Interviewer: One glutamine on the target catches the eye, because two separate loops of the binder converge on it. The target is a DUF6892 domain-containing protein from Polyangium, perhaps one domain of it, and the binder is a nanobody. Here are both sequences, each numbered straight along the chain as shown.

Target: MTTKKAAPKKAADKDESRIVFPDPGLHIAVLGALMEAEAVNQERVEAKLEGIEGDDDTVRLQAAMARLQSIKLDRKKVARLERLDFDGGNEIYMMMEHGAGIYTGGEDDAYSLRSLAGIGALEALETLDLDGHGFFDELRDLRPLEGLAKLTDLTLTGDWTHAASLETLPKLANLDVRLGSVDDPAVLDRLAARGVEVLR

Starting binder: QVQLQESGGGLVQAGGSLRLSCAASGSISSINTMTWYRQAPGKQREWVATMTFEDGESYASSVEGRFTLSRDNAKNTVYLQMNSLKPEDTAVYYCNLWQLLQYYWGQGTQVTVSS

Backbone model:
Amino acid sequence: MTTKKAAPKKAADKDESRIVFPDPGLHIAVLGALMEAEAVNQERVEAKLEGIEGDDDTVRLQAAMARLQSIKLDRKKVARLERLDFDGGNEIYMMMEHGAGIYTGGEDDAYSLRSLAGIGALEALETLDLDGHGFFDELRDLRPLEGLAKLTDLTLTGDWTHAASLETLPKLANLDVRLGSVDDPAVLDRLAARGVEVLR
Amino acid sequence: QVQLQESGGGLVQAGGSLRLSCAASGSISSINTMTWYRQAPGKQREWVATMTFEDGESYASSVEGRFTLSRDNAKNTVYLQMNSLKPEDTAVYYCNLWQLLQYYWGQGTQVTVSS
């Protein structure tokens, strides 16, 4: 008689040199930026997208997005990225949609960023353009931006909370919120008084 | 239908350990991402740790080195081993499941770390 108990399976040893972003939209955007910088091999990304099956577009798109999210990203390479955007024309979306057999031109709401969690890993980030093609139906927290010491240009689309976090950004120079809002508009006045160019 | 149940919370002294469980039931896809968040009183929910279906894992800087994810696929359960606990780890811990382009939340389990 075996007394084997189903034990919890341990994750592989921690690899603190790698990161996975909890938001699939953020992860895919960062992966795409690394691929365009030739910091991630495009053939590796293509290989992850092979053999996706399913009768339902939702099943195939989830599989494509989850496979890309499973690619652990090198923290040192992530830390060197200076720009990040969510343009639907970026190559990563074409590749992902091809693998999933769907065709939205990079415009599916599933690609929308819902959380900035983990973005502090982009230590060199100077330009962050969150003006993507997606539906934003929930308030999103700005606190993860705290510590982005080099961020100078920020575009916000949709509605954001914890606006005071923007005041912690020592090099912020340009803030575009014309297609967005923050929970405390008085923060925008204080940023402008400090010399930030605020478009609202 | 998907349901998530957190368990394993409780009261522990600083420096102690707890293991949280997030058990998923219902129609669970083998291709999913499970994430732990926590929420302290008066604060918004913050990210703690993420595990993808191919064992990609990542941790918030405040818990890195102290918290470890693992899982048991046969039970559709992800575990969060929390070591060297500090009073600032006090929060309700929630698990989140992303599958089939939908997000599901558990009801949370309280962790209280006394000094």

Which residue is that glutamine, and what surrounds it?

Designer: It is the target's Gln62, on a helix. In the starting design, the binder's Ile31, in CDR1, and Leu100 and Leu101, in CDR3, all hydrogen-bond to it through their backbones, and Trp98 lies against it. Around it the target offers a greasy patch, with Val59, Leu61, Ala63, Met65 and Ala66, and beyond that a rim rich in lysine and arginine. CDR2 covers the neighbouring stretch, from Val20 across to Ser70. Every structure and every binding outcome we discuss is calculated; none is a laboratory measurement.

Interviewer: Take CDR2 first, with p.Thr50His. Is the variant predicted to gain or lose affinity for the target compared with the incumbent, which for now is the starting design?

Designer: Thr50 sits against the target's Pro22. The variant is predicted to lose affinity, so the incumbent stays. His50 leaves Pro22 for Gln69, and the whole binder settles differently in the model. Ile31 loses its backbone hydrogen bond to Gln62, and Thr33 loses its hydrogen bond to Gln69. Glu54 does gain a salt bridge with Arg67, but that doesn't make up the difference. Histidine is much bulkier than threonine, so it probably doesn't fit the same space.

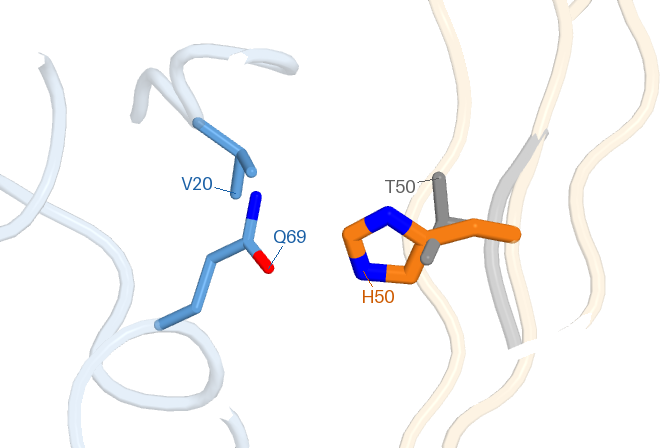
p.Thr50His, with the old side chain gray, the new one orange and the target's residues, Val20 and Gln69, blue; the old binder is laid onto the new pose. Each close-up shows one of several predicted models, with close polar atoms joined by dashes; some don't hold up in repeat predictions, and the text doesn't count them.

Interviewer: Hey, p.Ile31Glu in CDR1: good idea or bad idea for binding?

Designer: Ile31 rests on the target's Ala63, and its backbone hydrogen-bonds to Gln62. Good idea, by prediction: affinity rises, and this variant becomes the incumbent. Glu31 keeps both of those contacts and adds a salt bridge with the target's Arg67. The likely reason is simple charge pairing, a negative side chain meeting a positive one at no visible cost to the rest.

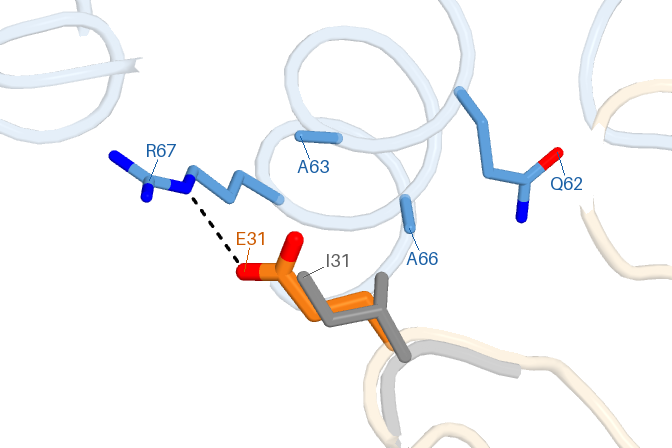
p.Ile31Glu, with the target's Gln62, Ala63, Ala66 and Arg67.

Interviewer: Next is p.Ser58Glu, at the far end of CDR2. Is this variant predicted to bind the target less well than the incumbent?

Designer: Ser58 nestles against Ile19 and Val20 of the target, and its side chain hydrogen-bonds to Val20's backbone. Yes, its predicted binding is weaker, and the substitution is dropped. That happens even though Glu58 forms salt bridges with Lys14 and Arg75. Meanwhile Thr52 lets go of Ser70, and Thr33 no longer rests on Gln69. Glutamate is far larger than serine, so it may be crowding a tight spot and disturbing its neighbours.

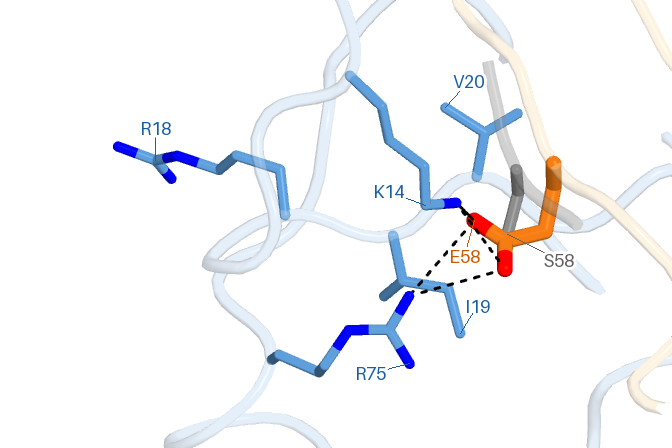
p.Ser58Glu, with the target's Lys14, Arg18, Ile19, Val20 and Arg75.

Interviewer: How would binding to the target be expected to shift if the binder took on p.Thr52Tyr?

Designer: Thr52 is in the middle of CDR2, touching Gln69 and Ser70 and hydrogen-bonding to Ser70. Binding would probably weaken, and by a large margin, so the incumbent holds. Tyr52 still reaches the same two residues but without the hydrogen bond, and the modelled binder moves. Glu31's backbone bond to Gln62 goes, as do Thr33's contacts with Gln69. Some new contacts appear, including a backbone hydrogen bond from Trp98 to Gln62. The extra bulk of tyrosine is the likeliest culprit.

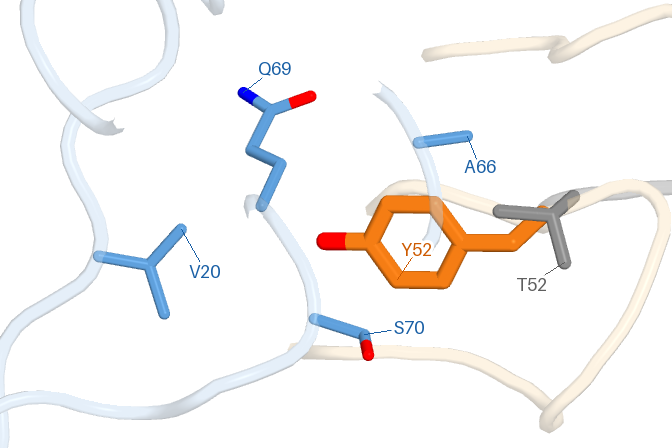
p.Thr52Tyr, with the target's Val20, Ala66, Gln69 and Ser70; the old binder is laid onto the new pose.

Interviewer: One residue along, p.Phe53Gly. Is it predicted to gain or lose affinity compared with the incumbent?

Designer: Phe53 lies across the target's Ala66 and Arg67. The variant is predicted to lose a great deal of affinity, and it isn't kept. Gly53 has only a faint contact with Ser70. Nearby, Glu54 loses its salt bridge with Lys48 and Thr52 its hydrogen bond to Ser70, while Asp55 picks up a backbone hydrogen bond to Lys72. Glycine has no side chain to replace the broad aromatic ring, which probably explains much of the drop.

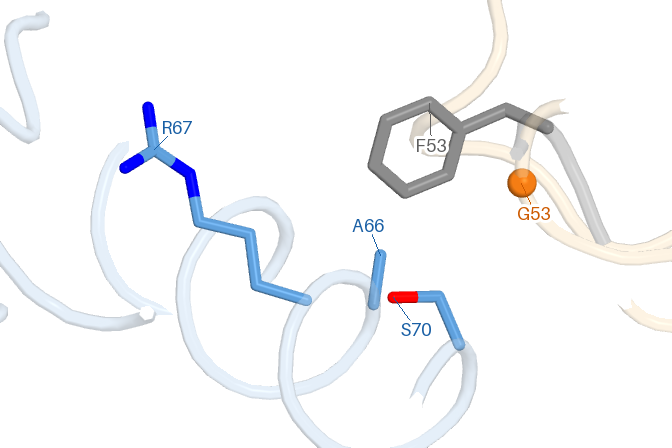
p.Phe53Gly, with the target's Ala66, Arg67 and Ser70.

Interviewer: Over to CDR3, then. Hey, p.Tyr103Val: good idea or bad idea?

Designer: Tyr103 leans on the target's Arg114, near the edge of the interface. Bad idea, on the prediction: binding drops, and the incumbent is unchanged. Val103 makes no lasting contact with the target at all. Valine is smaller and has no aromatic ring, so it likely cannot cover the arginine as tyrosine does.

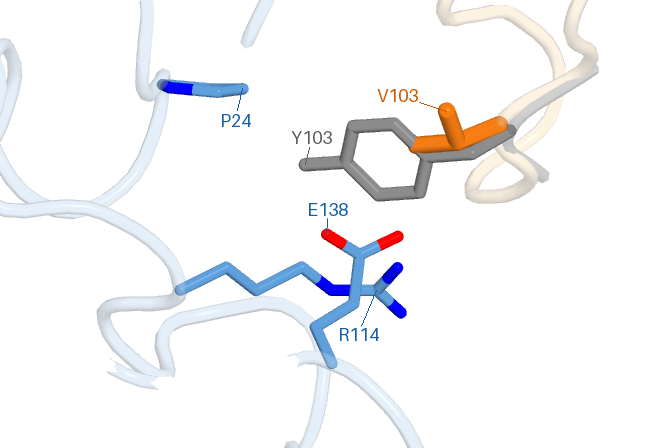
p.Tyr103Val, with the target's Pro24, Arg114 and Glu138.

Interviewer: And p.Leu101Glu, is that variant predicted to bind less well than the incumbent?

Designer: Leu101 is one of the residues at Gln62. Its side chain sits among Thr58, Leu61, Gln62 and Ala110, and its backbone hydrogen-bonds to Gln62. Yes, its predicted binding is much weaker, so it goes no further. Glu101 keeps only Thr58 and Ala110, loses the backbone bond, and brings its negative charge near the target's Asp108. A charged side chain is a poor match for a largely greasy pocket, and the nearby aspartate probably makes matters worse.

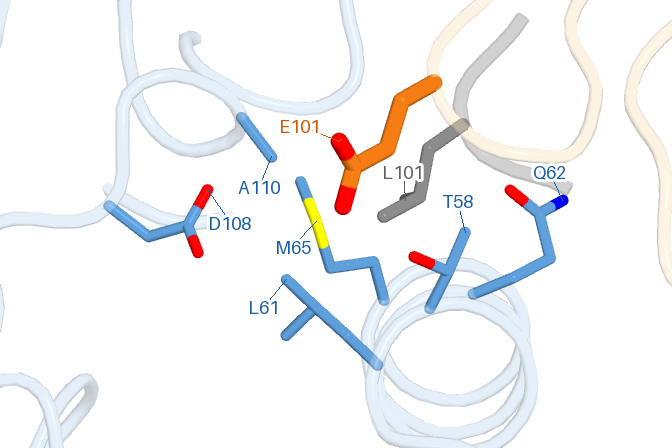
p.Leu101Glu, with the target's Thr58, Leu61, Gln62, Met65, Asp108 and Ala110.

Interviewer: How would binding be expected to shift if the binder took on p.Glu54Pro, back in CDR2?

Designer: Glu54 forms a salt bridge with the target's Lys48 and also touches Ser70. Binding would be expected to weaken, and the incumbent remains. Pro54 is left with a slight brush against Ser70. Thr52 loses its contacts with Ser70 too, and Thr33 comes away from Gln69. Proline has no charge to offer Lys48, which is one probable reason.

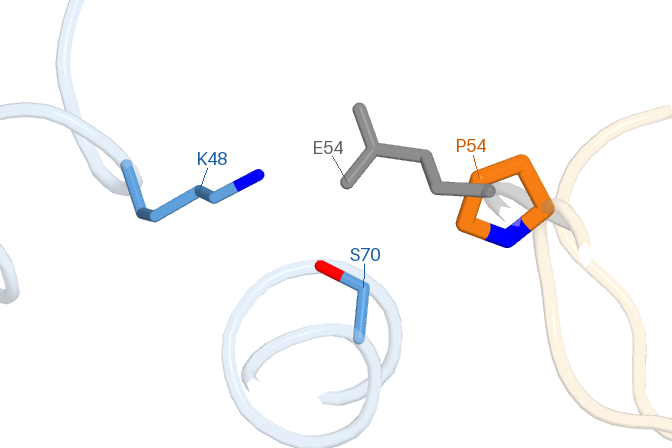
p.Glu54Pro, with the target's Lys48 and Ser70.

Interviewer: Position 103 again, this time p.Tyr103Glu. Is a gain or a loss of affinity predicted against the incumbent?

Designer: The residue being replaced is the same tyrosine, resting on Arg114. The variant is predicted to lose affinity, and the tyrosine stays. Glu103 does form a salt bridge with Arg114, but it also sits close to the target's Glu138, which carries the same charge. Valine and glutamate both lack tyrosine's large aromatic face, and that shared lack is the reason that best fits the two results.

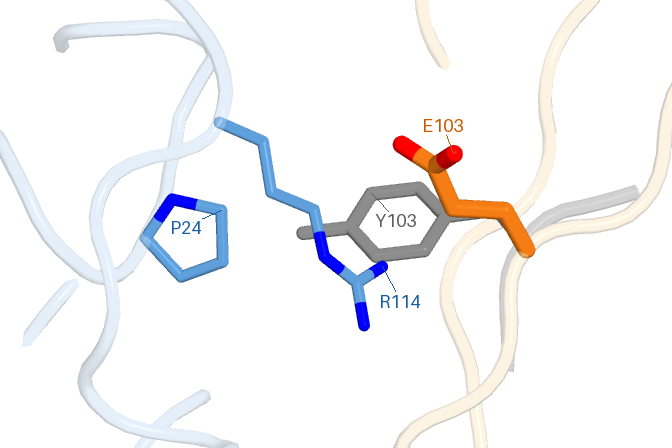
p.Tyr103Glu, with the target's Pro24 and Arg114.

Interviewer: Hey, p.Ser58Lys: good idea or bad idea for binding?

Designer: Ser58 still has its place beside Ile19 and Val20, with the hydrogen bond to Val20's backbone. Bad idea, says the prediction: binding falls sharply, and serine is retained. The model never settles on a trustworthy placement for this variant, so there are no new contacts to interpret. Lysine is long and positively charged, and Arg18 and Arg75 are in the neighbourhood, but size alone could account for both this result and the glutamate one.

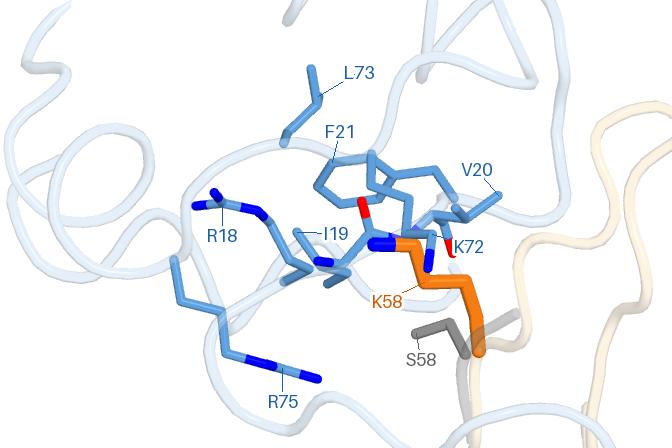
p.Ser58Lys, with the target's Arg18, Ile19, Val20, Phe21, Lys72, Leu73 and Arg75; the variant is laid onto the earlier design's pose.

Interviewer: What about removing the side chain there, p.Ser58Gly? Is that variant predicted to bind less well than the incumbent?

Designer: This is the same serine, touching Ile19 and Val20 and hydrogen-bonded to Val20's backbone. No, it is predicted to bind better, and it becomes the incumbent, alongside Glu31. Gly58 only grazes Val20. Elsewhere, the binder's Glu64 moves off the target's Glu16 and forms a salt bridge with Arg75. Perhaps the smaller residue relieves crowding, which would agree with the results for glutamate and lysine.

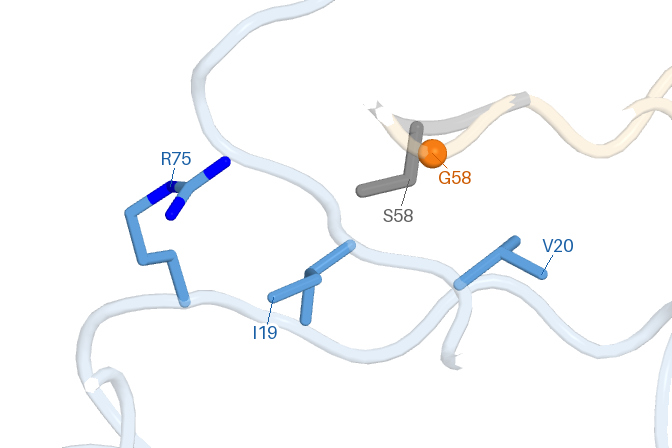
p.Ser58Gly, with the target's Ile19, Val20 and Arg75.

Interviewer: How would binding be expected to shift if the binder took on p.Asp55Gly?

Designer: Asp55 is in CDR2 and comes only marginally near the target's Lys72. Binding would probably not shift, and the incumbent is left as it is. Gly55 has the same marginal contact with Lys72. With so little touching the target before or after, there is little to lose.

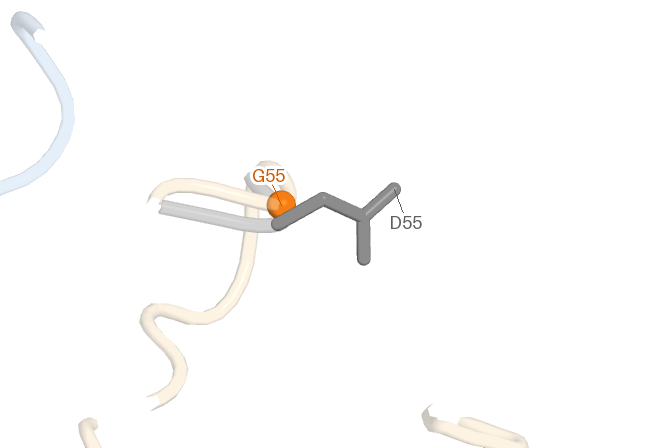
p.Asp55Gly, with no target residue close enough to be drawn.

Interviewer: Right beside it, p.Gly56Pro. Is the variant predicted to gain or lose affinity compared with the incumbent?

Designer: Gly56 makes only light contact with Val20 and Lys72 of the target. The variant is predicted to lose affinity, so glycine stays. Pro56 does come to rest on Ser70, but Thr52 loses its hydrogen bond to that same serine. Proline is rigid, and it may be forcing the loop into a less suitable shape.

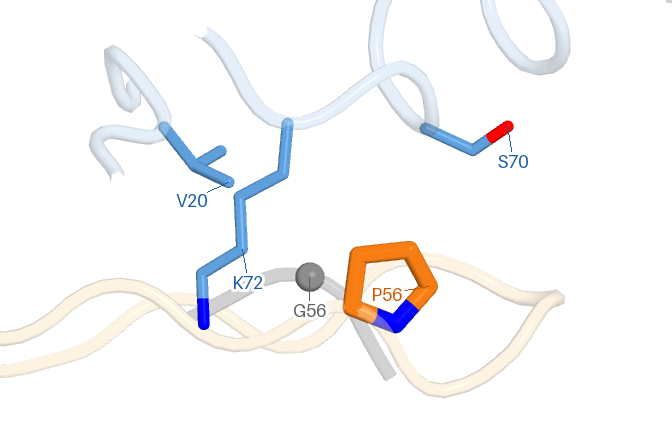
p.Gly56Pro, with the target's Val20, Ser70 and Lys72.

Interviewer: Hey, same glycine, p.Gly56Ala: good idea or bad idea?

Designer: The starting point is the same, a light touch on Val20 and Lys72. Good idea, as far as the prediction goes: affinity rises, and the incumbent now carries Glu31, Gly58 and Ala56. Ala56 sits snugly against Ser70 and Lys72. One small methyl group probably adds a little contact without proline's stiffness.

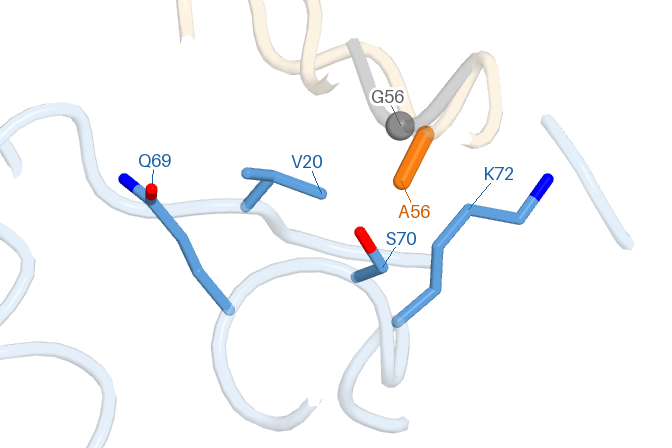
p.Gly56Ala, with the target's Val20, Gln69, Ser70 and Lys72.

Interviewer: Then p.Ala56Ser, one step more polar. Is that predicted to bind the target less well than the incumbent?

Designer: Ala56 is in contact with Ser70 and Lys72. No, the model has it binding just as well, and with no gain to show, alanine is kept. Ser56 holds both contacts and adds a hydrogen bond to Ser70's backbone. The contacts alone don't say why that extra bond brings no predicted benefit.

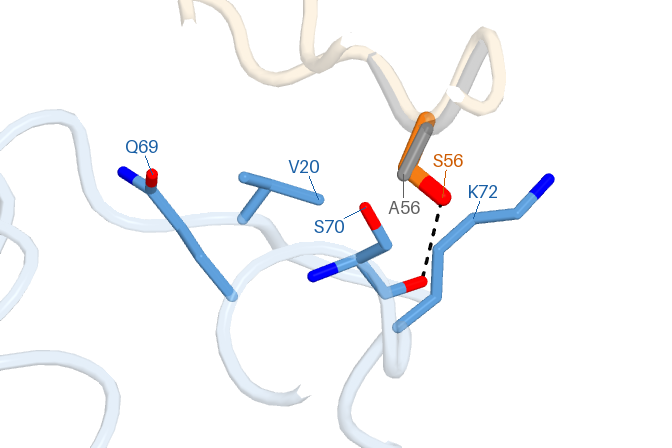
p.Ala56Ser, with the target's Val20, Gln69, Ser70 and Lys72.

Interviewer: How would binding be expected to shift with p.Gly58Leu, which puts a greasy side chain near Val20?

Designer: Gly58 just skims Val20. Binding would likely weaken, and heavily, so glycine stays. Leu58 does lie against Val20, but the modelled binder is displaced. Thr33 loses its hydrogen bond to Gln69, Thr52 loses its own to Ser70, and Thr50 leaves Pro22. Glutamate, lysine and leucine differ in charge and polarity but are all large, so bulk is the explanation that covers them all.

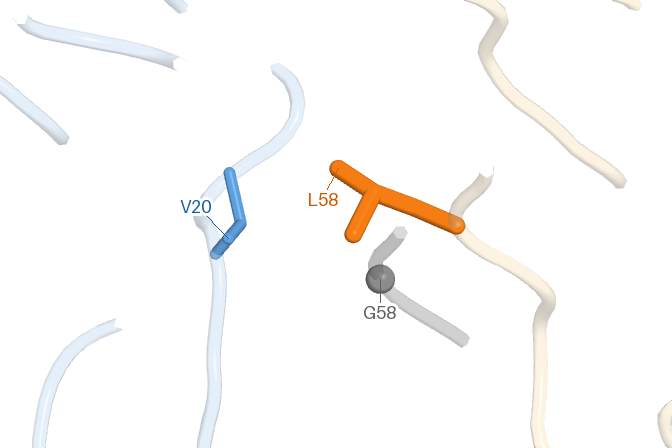
p.Gly58Leu, with the target's Val20.

Interviewer: Back in CDR3, p.Gln99Asp. Is it predicted to gain or lose affinity compared with the incumbent?

Designer: Gln99 has only a passing contact with the target's Gln62. Even so, the variant is predicted to lose a great deal of affinity, and it is set aside. Asp99 has no stable contact, and the binder sits differently. Glu31 loses its backbone bond to Gln62 and its contact with Ala63, and Thr33 loses its hydrogen bond to Gln69, while Leu100 moves onto Gln62 and Ala63. The contacts show what is lost but not why this substitution sets it off.

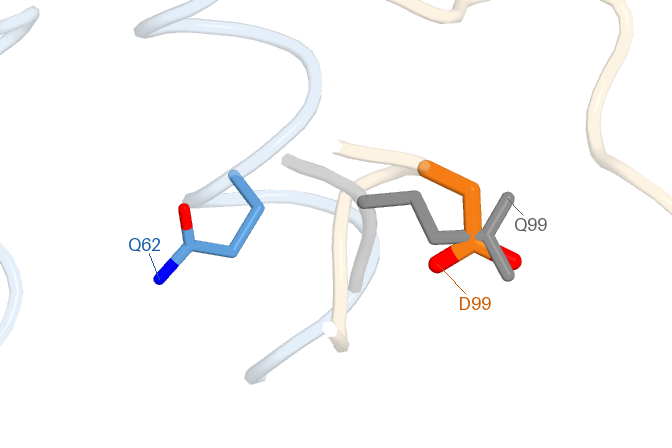
p.Gln99Asp, with the target's Gln62.

Interviewer: Hey, p.Asp55Ile: good idea or bad idea for binding?

Designer: In the current incumbent, Asp55 reaches the target's Lys9 and forms a salt bridge with it. Neither, really: binding is predicted to hold steady, and the aspartate stays. Ile55 makes no durable contact, while Glu54 gains a hydrogen bond to Ser70, which may offset the loss. Glycine is tolerated here too, so this position seems to matter little.

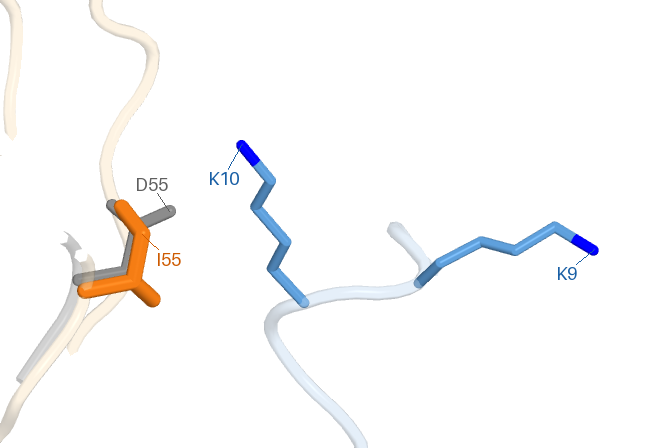
p.Asp55Ile, with the target's Lys9 and Lys10.

Interviewer: Which design stands as the best overall, then?

Designer: The one with p.Ile31Glu, p.Ser58Gly and p.Gly56Ala together. It is predicted to bind far better than the starting design, and its modelled interface is a confident one.

Final binder: QVQLQESGGGLVQAGGSLRLSCAASGSISSENTMTWYRQAPGKQREWVATMTFEDAEGYASSVEGRFTLSRDNAKNTVYLQMNSLKPEDTAVYYCNLWQLLQYYWGQGTQVTVSS

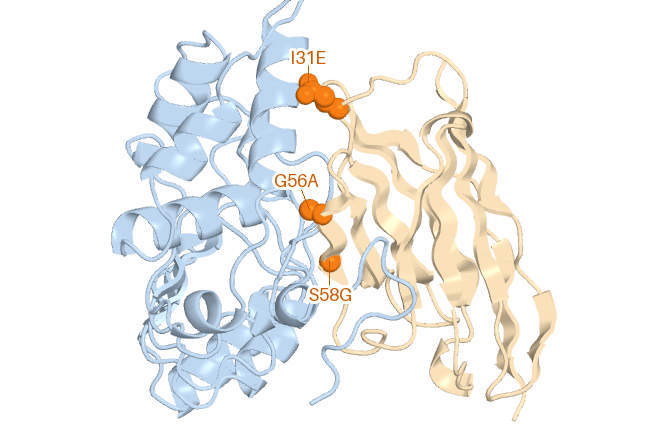
The whole final complex, with the target pale blue, the binder pale orange, and the side chains that differ from the start shown as orange spheres.

Interviewer: What does this target want from a binder?

Designer: The predictions favor a greasy CDR3 over the helix around Gln62. Leu101 should stay hydrophobic, since a glutamate there carries a large predicted cost. Trp98 and Leu100 share that patch, though neither is tested here. Position 103 wants a large aromatic against Arg114; neither a small greasy residue nor a negative charge replaces it in the predictions.

In CDR2, Phe53 appears to need its broad ring over Ala66 and Arg67. Thr50 and Thr52 seem best as small residues, judging by one bulky substitution at each. Glu54 appears worth keeping for Lys48, though only proline is tried in its place. Position 56 accepts alanine or serine but not proline. Position 58, close to Val20, favors glycine, and every large side chain tried there is predicted to hurt, whatever its charge. Position 55 looks free to vary.

The basic rim rewards negative charge selectively. Glu31 pairs with Arg67 and is predicted to help, yet new salt bridges at 58 and 103 come with weaker predicted binding. So add charge where the existing contacts survive it, and be wary of aspartate at position 99, even though that residue hardly meets the target.